# Side-chain chemistry of a minibinder against a Mobiluncus helix-turn-helix regulator

A surface that mixes exposed leucines with charged side chains poses two problems for a binder: it must cover the nonpolar atoms, and it must do so without stranding a charge or meeting it with one of the same sign. The site considered here, on a helix-turn-helix transcriptional regulator from Mobiluncus, is such a surface, and the binder is an 82-residue protein with two helices. Nothing here is measured at the bench; all structures and outcomes come from computational prediction.

Target sequence: MTKSITWYEETVAGDSVNQVARKTGLSQSTLNRQVTQYYQLSPEAAVTIARAYKVDTLEALIVTDLITPEEAASYRNVDLDSLVPSVLERATDTQLTRELTRRLNMLAEMQASQD

Starting binder: SSGESEEERRRRARRELRRQMFELLELTDLLAAMMERYARARARGEAGASERERERERERQRAFFRMLQRDVAELQAELRAL

Modelled complex:
């Protein structure tokens, strides 16, 4: 059993694939294939499940191999208040999505510069 | 569900979407830090890893970036639906 499926079974605590799909909005057929045929969650599915079940999103990223445990531990030691400016805590939904878009554009530029 | 109005359900959904937006802000910071660390190690020659290891690291960063792009797009669609 892969680490993402072990995590999945612990997280959903006996909910069926159909129940998980309903709670998360994920496609039941896609989730079923990941759990019963591939024995691997996509990172997108894992994060969506973590959000719906209110568990640690960083662990979802670890068990799907997007980040290492060392990267997650290093990030958890950083003061989160310094990473999300306090002015954003009172921002409108539009201001937040605009900031997310700005950050995605910046990440795209960084990725391109690294070849 | 019984006893919860449509307005209350919409307010809860919006609170959940806002929580997700703050989480995504944190995740964009994490990816930026990963990219900066990789770039510094490469510039110093500390990336003594093979070409295969470097390519795997870049593939992880691309996959993470694509996930964030998808998550933000889905979140925006959900906000429009509220």
């Amino acid at each position: 059993m892969t680490k993402s499926i072990t995590w999945y079974e612990e997280t959903v605590a006996g909910d069926s694939v159909n129940q998980v799909a309903r709670k998360t909005g994920l496609s039941q057929s896609t989730l079923n294939r990941q759990v019963t045929q591939y024995y691997q969650l996509s990172p997108e599915a894992a994060v969506t499940i973590a959000r719906a079940y209110k568990v640690d999103t960083l662990e979802a990223l670890i068990v799907t191999d997007l980040i290492t445990p060392e990267e997650a531990a290093s990030y958890r030691n950083v003061d989160l208040d310094s990473l999300v400016p306090s002015v954003l805590e009172r921002a409108t939904d539009t201001q937040l999505t605009r900031e997310l878009t700005r950050r995605l554009n910046m990440l795209a530029e960084m990725q391109a510069s690294q070849d | 569900s019984s006893g919860e109005s449509e307005e209350e359900r919409r307010r809860r959904a919006r609170r959940e979407l806002r929580r997700q937006m703050f989480e995504l802000l944190e995740l964009t910071d994490l990816l930026a830090a990963m990219m900066e660390r990789y770039a510094r190690a490469r510039a110093r020659g500390e990336a003594g890893a093979s070409e295969r290891e470097r390519e795997r690291e870049r593939e992880r960063q691309r996959a993470f970036f694509r996930m964030l792009q998808r998550d933000v797009a889905e979140l925006q669609a959900e906000l429009r639906a509220l």

Each variant is built on the baseline, the best design up to that point, and compared with it. Mutations are always in the binder.

## R19→V and F22→V

In helix 1, R19 sits near the like charge of target K54, and F22 lies against target L88, E89 and L96. Under these mutations, predicted affinity goes up, and the variant becomes the baseline. V19 makes no lasting contact, and V22 reaches only L88. Relief of charge repulsion may outweigh the smaller nonpolar footprint, although the two effects are not separated.

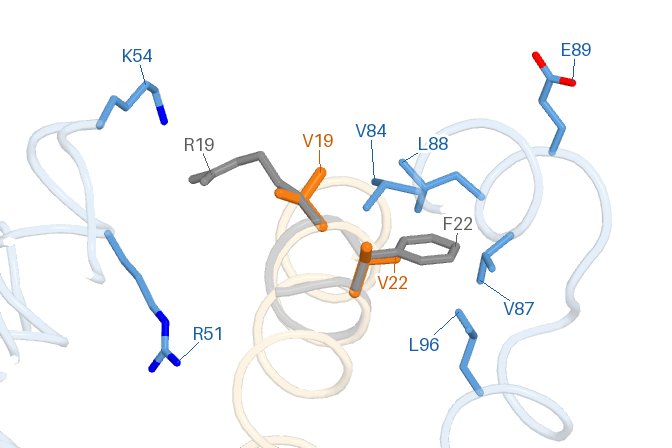
F22→V and R19→V near target K54, L88, E89 and L96, with old side chains in gray, new ones in orange and target residues in blue. These views use one predicted model apiece and draw its polar contacts as dashes; the text follows the consensus of the predictions, so the two can differ.

## M35→Y, A63→R, M67→F and D71→E

M35 in helix 1 rests on target L107, M110 and Q111. In helix 2, A63 grazes target L66, M67 covers target P43, E44, V47, L61 and L66, and D71 pairs with target R51. Placed in the baseline, these mutations favorably shift predicted binding and are carried forward. Y35 adds a hydrogen bond to Q111, and R63 leans on L66 while bonding to the target D65 backbone. F67 and E71 keep their predecessors' partners. Added hydrogen bonds and aromatic surface could both contribute.

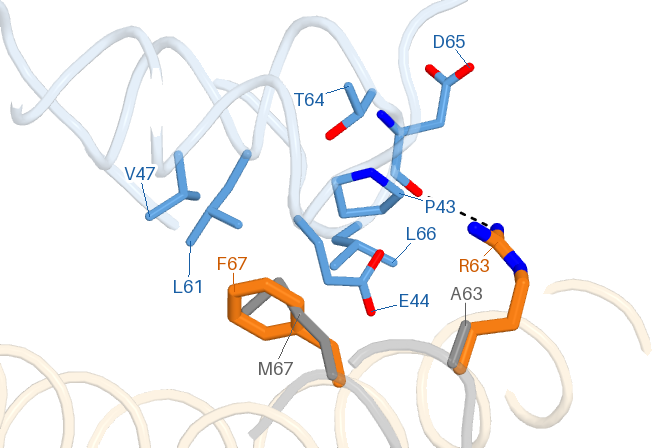
M67→F and A63→R beside target P43, V47, L61, D65 and L66.

## E23→P and R62→E

E23 forms a salt bridge with target R51, while R62 touches target Q111 and pairs with D115. Predicted affinity for this variant falls sharply. Both salt bridges disappear, as does that between binder R58 and D115. Proline probably also distorts helix 1, and E62 brings negative charge toward an acidic partner.

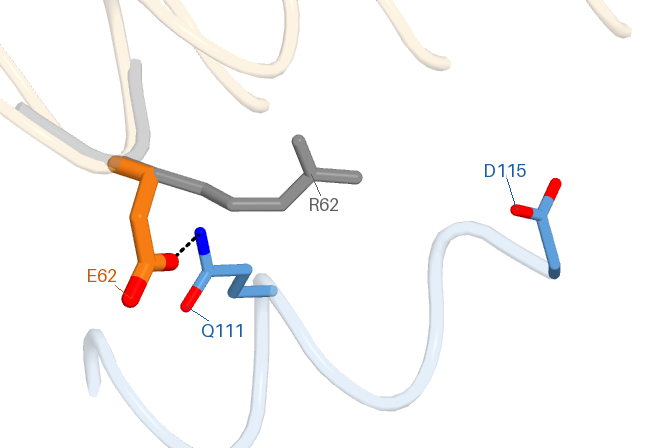
R62→E with target Q111 and D115.

## R11→E, M21→A, Y35→Q and R70→I

R11 has no regular partner, M21 contacts target D93, L96 and L100, Y35 lies along target L107, M110 and Q111, and R70 pairs with target E44. Under these mutations, computed affinity holds about steady, and the baseline stays. A21 keeps only L96, Q35 retains L107 and M110 and bonds to the L107 backbone, and I70 rests against E44. Unless gains and losses cancel, none of the original side chains is essential.

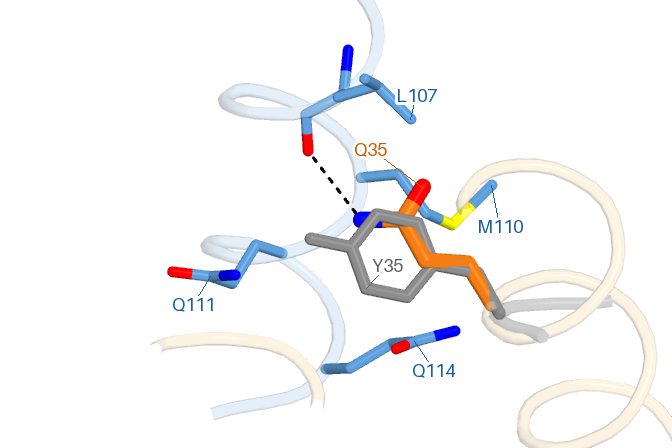
Y35→Q against target L107, M110, Q111 and Q114.

## Q20→R, E23→D, M34→T and R42→M

Q20 lies against target R51, the salt-bridge partner of E23. M34 touches target E71, and R42 brushes target Q114. In the baseline, this set shifts modelled binding unfavorably. D23 preserves the bridge, but R20 puts a positive charge beside R51. T34 scarcely reaches the target, and binder R37 loses its bridge to target E71. Repulsion and thinner packing are both plausible causes.

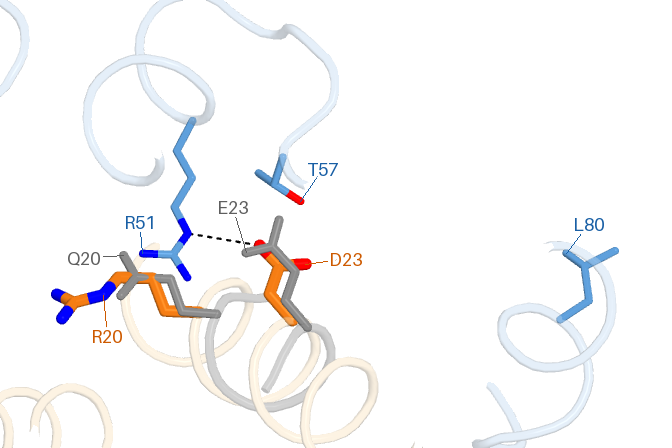
E23→D and Q20→R around target R51 and T57.

## V22→F, Y35→Q, R63→A and F67→M

V22 has no steady partner in this baseline, and Y35 hydrogen-bonds to target Q111. R63 bonds to the target D65 backbone, and F67 covers the patch around target V47. Predicted affinity for the variant goes down. F22 regains nonpolar contacts, but A63 loses the backbone bond and M67 misses V47. Since Q35 is tolerated in an earlier variant, the reversions at 22, 63 and 67 are likelier causes.

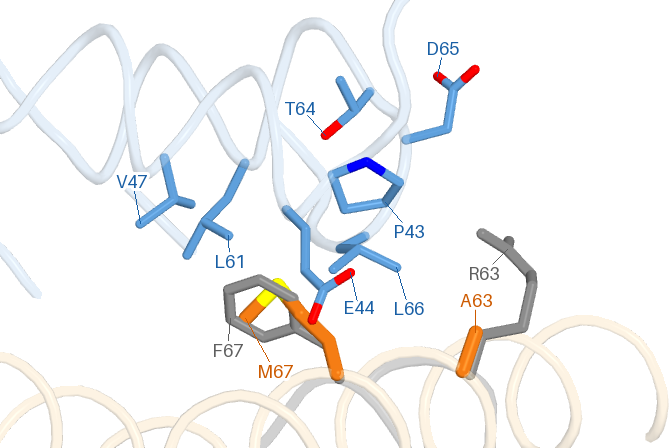
F67→M and R63→A beside target V47, L61, D65 and L66.

## R14→N, R18→M, M21→K and Y35→N

R14 and R18 both pair with target D93, and R18 also bonds to the target A91 backbone. M21 covers target L96 and L100, and Y35 covers L107, M110 and Q111. Under these mutations, expected affinity drops. Both arginine bridges vanish, and N35 keeps only a backbone bond to target Q114. K21 supplies a new bridge to D93, apparently too little compensation, perhaps because its charge lies beside leucines.

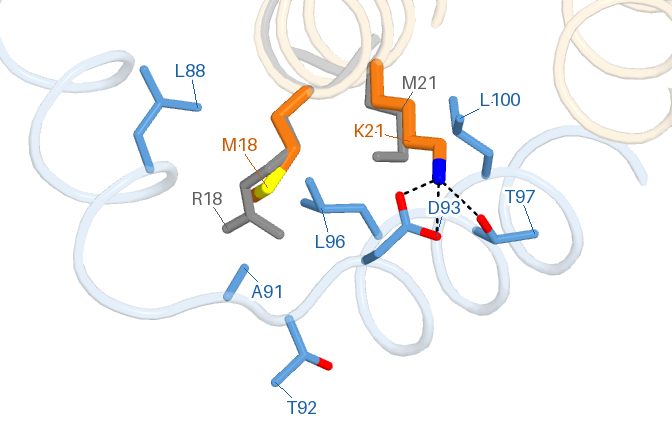
R18→M and M21→K near target A91, D93, L96 and L100.

## L68→F and E71→T

In helix 2, L68 lightly touches target L104 and L107, and binder E71 pairs with target R51. Introduced together, the mutations move predicted binding unfavorably. F68 settles against L104, but the short, neutral T71 loses touch with the target. The missing salt bridge is the simplest explanation, although a poor fit of the larger ring is also possible.

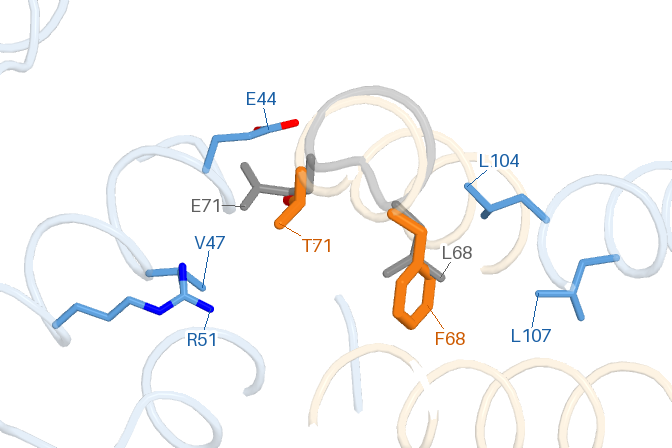
L68→F and E71→T with target R51, L104 and L107.

## E23→V, L25→K, E26→K and R70→Q

E23 pairs with target R51, L25 lies across target E99, L100 and R103, E26 skims the region around target L80, and R70 pairs with target E44. Modelled affinity for this variant goes down. K26 gains contacts from target Y75 to L83, and Q70 still touches E44. However, V23 cannot pair with R51, and K25 gives up L100 while approaching the like charge of R103, both probable costs.

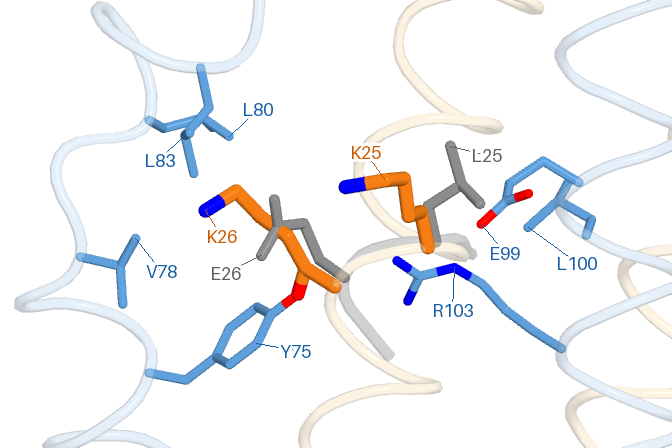
L25→K and E26→K near target Y75, L80, L100 and R103.

## E23→L, L30→V, R37→Q and E57→D

E23 and R37 form salt bridges with target R51 and E71, respectively. L30 contacts target I67 and Y75, and E57 sits close to the like charge of target E71. Under these mutations, predicted affinity falls steeply. L23 touches R51 without balancing its charge, Q37 and D57 make no lasting contact, and V30 loses I67. The broken bridges and reduced packing probably outweigh any relief of repulsion.

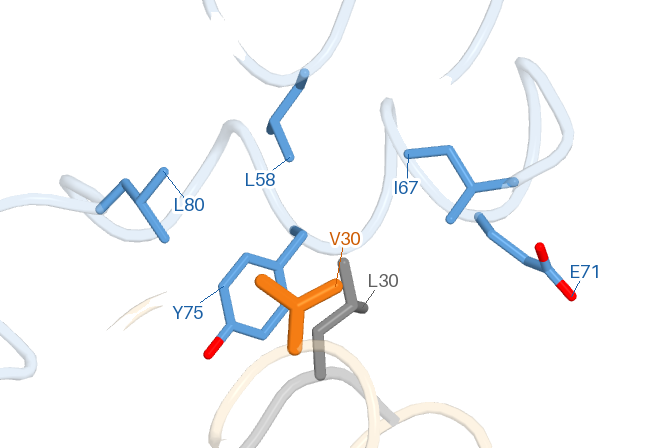
L30→V with target I67, E71 and Y75.

## R58→A and F65→H

R58 pairs with target D115, and F65 lies on target L104, L107 and A108. Placed in the baseline, these mutations leave computed binding about where it was, and they are not retained. H65 contacts L107 and Q111, while both A58 and binder R62 end up without a bridge to D115. Those bridges therefore seem dispensable, and a smaller, polar ring appears acceptable at 65.

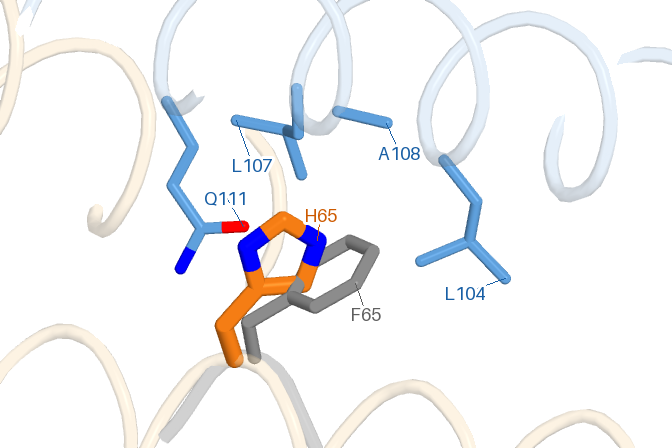
F65→H with target L104, L107, A108 and Q111.

## R42→E, R58→K, R60→L and F65→L

R42 grazes target Q114, R58 pairs with target D115, and F65 covers target L104, L107 and A108. R60 bonds to the target L66 backbone and pairs with target E71. Predicted affinity for this variant is much lower. L60 touches L66 but forms neither polar link, L65 loses L104, and E42 and K58 make little or no contact. Because position 58 tolerates alanine, suspicion falls on the other mutations, particularly R60→L.

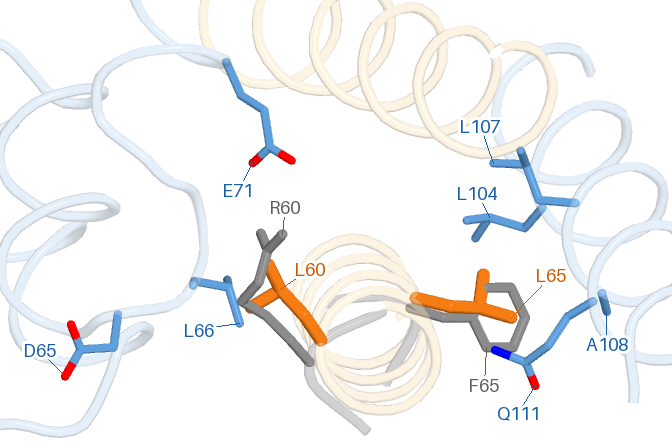
F65→L and R60→L near target L66, E71, L104 and L107.

## D29→S, L30→I, M34→L and L75→V

D29 pairs with target R103, L30 contacts target I67 and Y75, M34 touches target E71, and binder L75 brushes target T97. Under these mutations, predicted affinity rises, and the variant becomes the baseline. S29 hydrogen-bonds to R103, I30 reaches L61 and Y75, L34 lies on L66 and I67, and V75 stands clear. Better matching of aliphatic surfaces at 30 and 34 may explain the gain, though no mutation is tested alone.

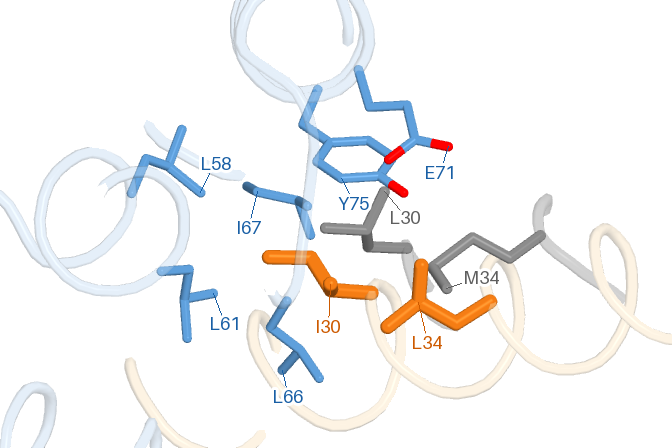
L30→I and M34→L against target L61, L66, I67 and Y75.

## L34→N and R62→W

L34 covers target L66 and I67, while R62 touches target Q111 and pairs with D115. In the baseline, the two mutations shift expected binding unfavorably. N34 trades its nonpolar contacts for a hydrogen bond to target E71, and W62 keeps only Q111. As the D115 bridge is lost elsewhere without evident cost, uncovering L66 and I67 is the likelier cause.

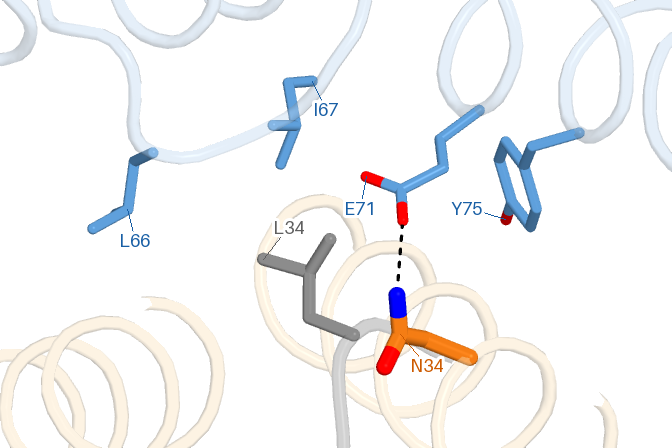
L34→N with target L66, I67 and E71.

## A32→V and F64→L

A32 just reaches target L107 and M110. In this baseline, F64 covers target P43, E44, V47, L61 and L66, the patch earlier occupied by F67. Computed affinity for the variant goes down. V32 gains firmer contact with L107, but L64 keeps only L66, and binder L34 leaves L66 and I67. Leucine seems too small to replace the ring.

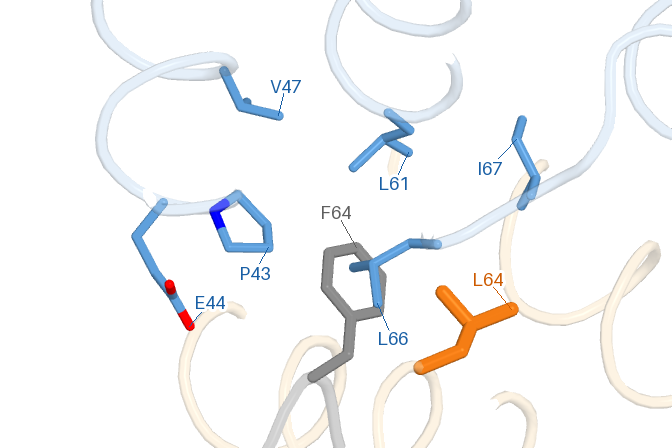
F64→L against target P43, V47, L61 and L66.

## R18→M, L25→H, L31→K and Q76→S

R18 pairs with target D93 and bonds to the backbones of L88 and A91. L25 covers target E99, L100 and R103, L31 touches target L107, and Q76 contacts target T97 and bonds to T101. Under these mutations, modelled affinity drops sharply. M18 lies against the target without those polar links, H25 loses L100, K31 brings charge to L107, and S76 falls short of T101. Several mismatches probably add up.

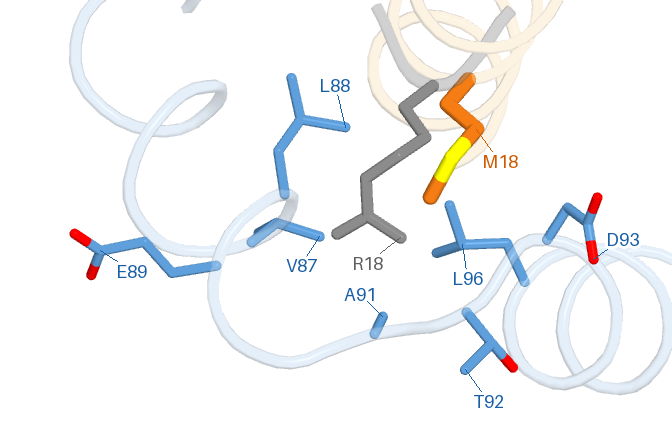
R18→M beside target L88, A91, D93 and L96.

## E26→I and Q61→H

E26 skims target L80 and D81, and Q61 has no regular partner. Added to the baseline, these mutations leave predicted binding essentially unchanged and are not carried forward. I26 grazes target V84, and H61 grazes target L66 and Q111. Both positions appear too peripheral to matter much.

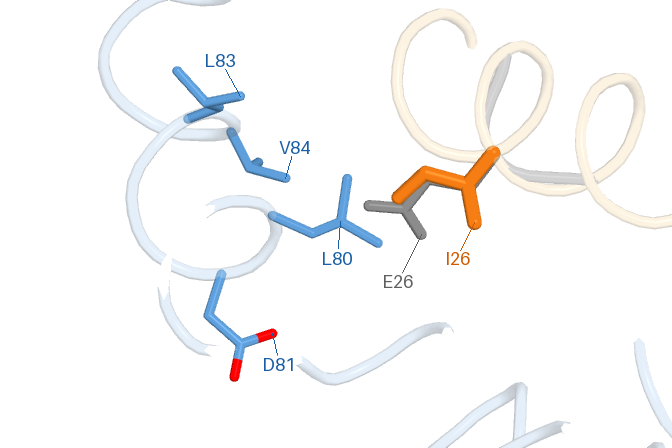
E26→I near target L80, D81 and V84.

## T28→V, Y35→W, R37→L and F65→Y

T28 hydrogen-bonds to target R103, Y35 lies along target L107, M110 and Q111, R37 pairs with target E71, and F65 covers target L104, L107 and A108. Predicted affinity for this variant falls substantially. V28 lacks the bonding hydroxyl, L37 loses the bridge, and W35 loses L107 and the backbone bond to Q114. Y65 keeps the same neighbors. The lost polar links and the bulk of tryptophan may all contribute.

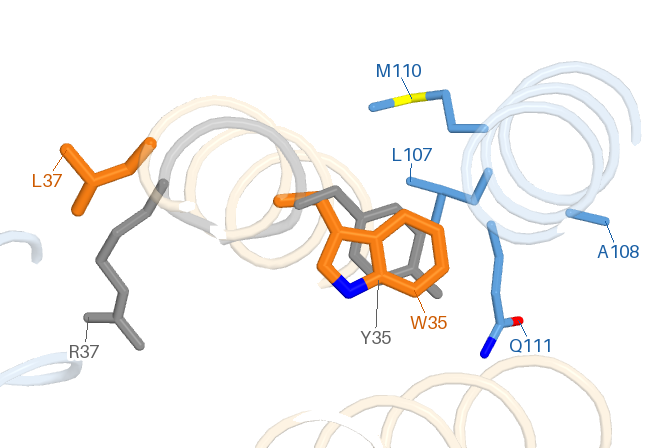
Y35→W and R37→L, with the old binder laid onto the new pose and target L107, A108, M110 and Q111 drawn.

## R18→Q, A33→I, R42→V and F65→L

R18 links target D93 with the L88 and A91 backbones, A33 touches target Y75, R42 bonds to the target Q114 backbone, and F65 covers target L104, L107 and A108. Under these mutations, expected affinity declines. Q18 hydrogen-bonds to D93 but lacks the charge and backbone bonds. I33 still touches Y75, V42 has no partner, and L65 again loses L104. The pattern suggests a preference for arginine at 18, though the other losses may share the blame.

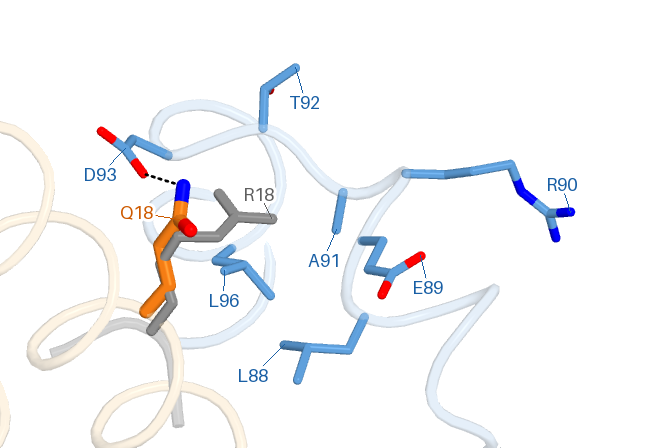
R18→Q beside target L88, A91, D93 and L96.

## What the target asks of a binder

The best design carries R19→V, F22→V, D29→S, L30→I, M34→L, M35→Y, A63→R, M67→F, D71→E and L75→V. Its predicted binding is far better than that of the starting binder, and its interface is modelled with confidence.

Final binder: SSGESEEERRRRARRELRVQMVELLELTSILAALYERYARARARGEAGASERERERERERQRRFFRFLQREVAEVQAELRAL

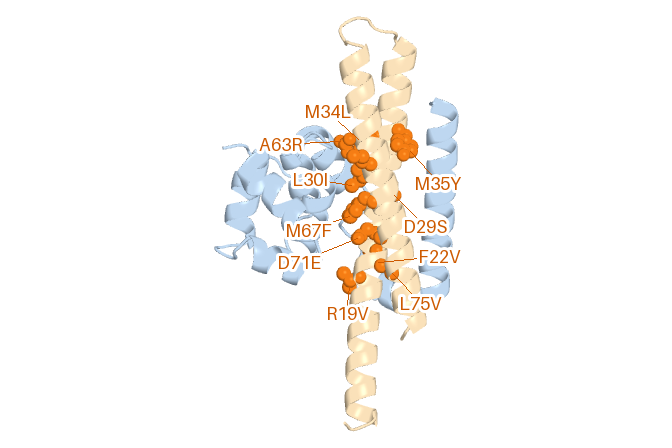
The whole final complex, with the target in pale blue, the binder in pale orange and side chains that differ from the start as orange spheres.

The predictions favor a nonpolar center. Aliphatic residues at binder 25 and 31 cover target L100 and L107, and those at 30 and 34 cover target L61, L66, I67 and Y75. Phenylalanine suits 64, over the patch around target V47, with F67 alongside. At 65, phenylalanine or histidine fares better than leucine, and at 35, tyrosine or glutamine fares better than asparagine or tryptophan.

Around this center, the predictions favor complementary polar groups: arginine at binder 18 for target D93 and the nearby backbone, glutamates at 23 and 71 for target R51, arginine at 37 for target E71, and arginine at 60 for the target backbone from T64 to L66. Hydrogen bonds from binder T28 and S29 meet target R103. Binder positions 11, 21, 26, 58, 61 and 70 appear more permissive.

The predictions argue against positive charge near target R51, K54 or R103, polar replacements at binder 25, 31 and 34, proline within helix 1, and trading the favored salt bridges for nonpolar contact. Because every variant combines mutations, these preferences remain inferences, best supported where they recur, as at binder 18, 23 and 37.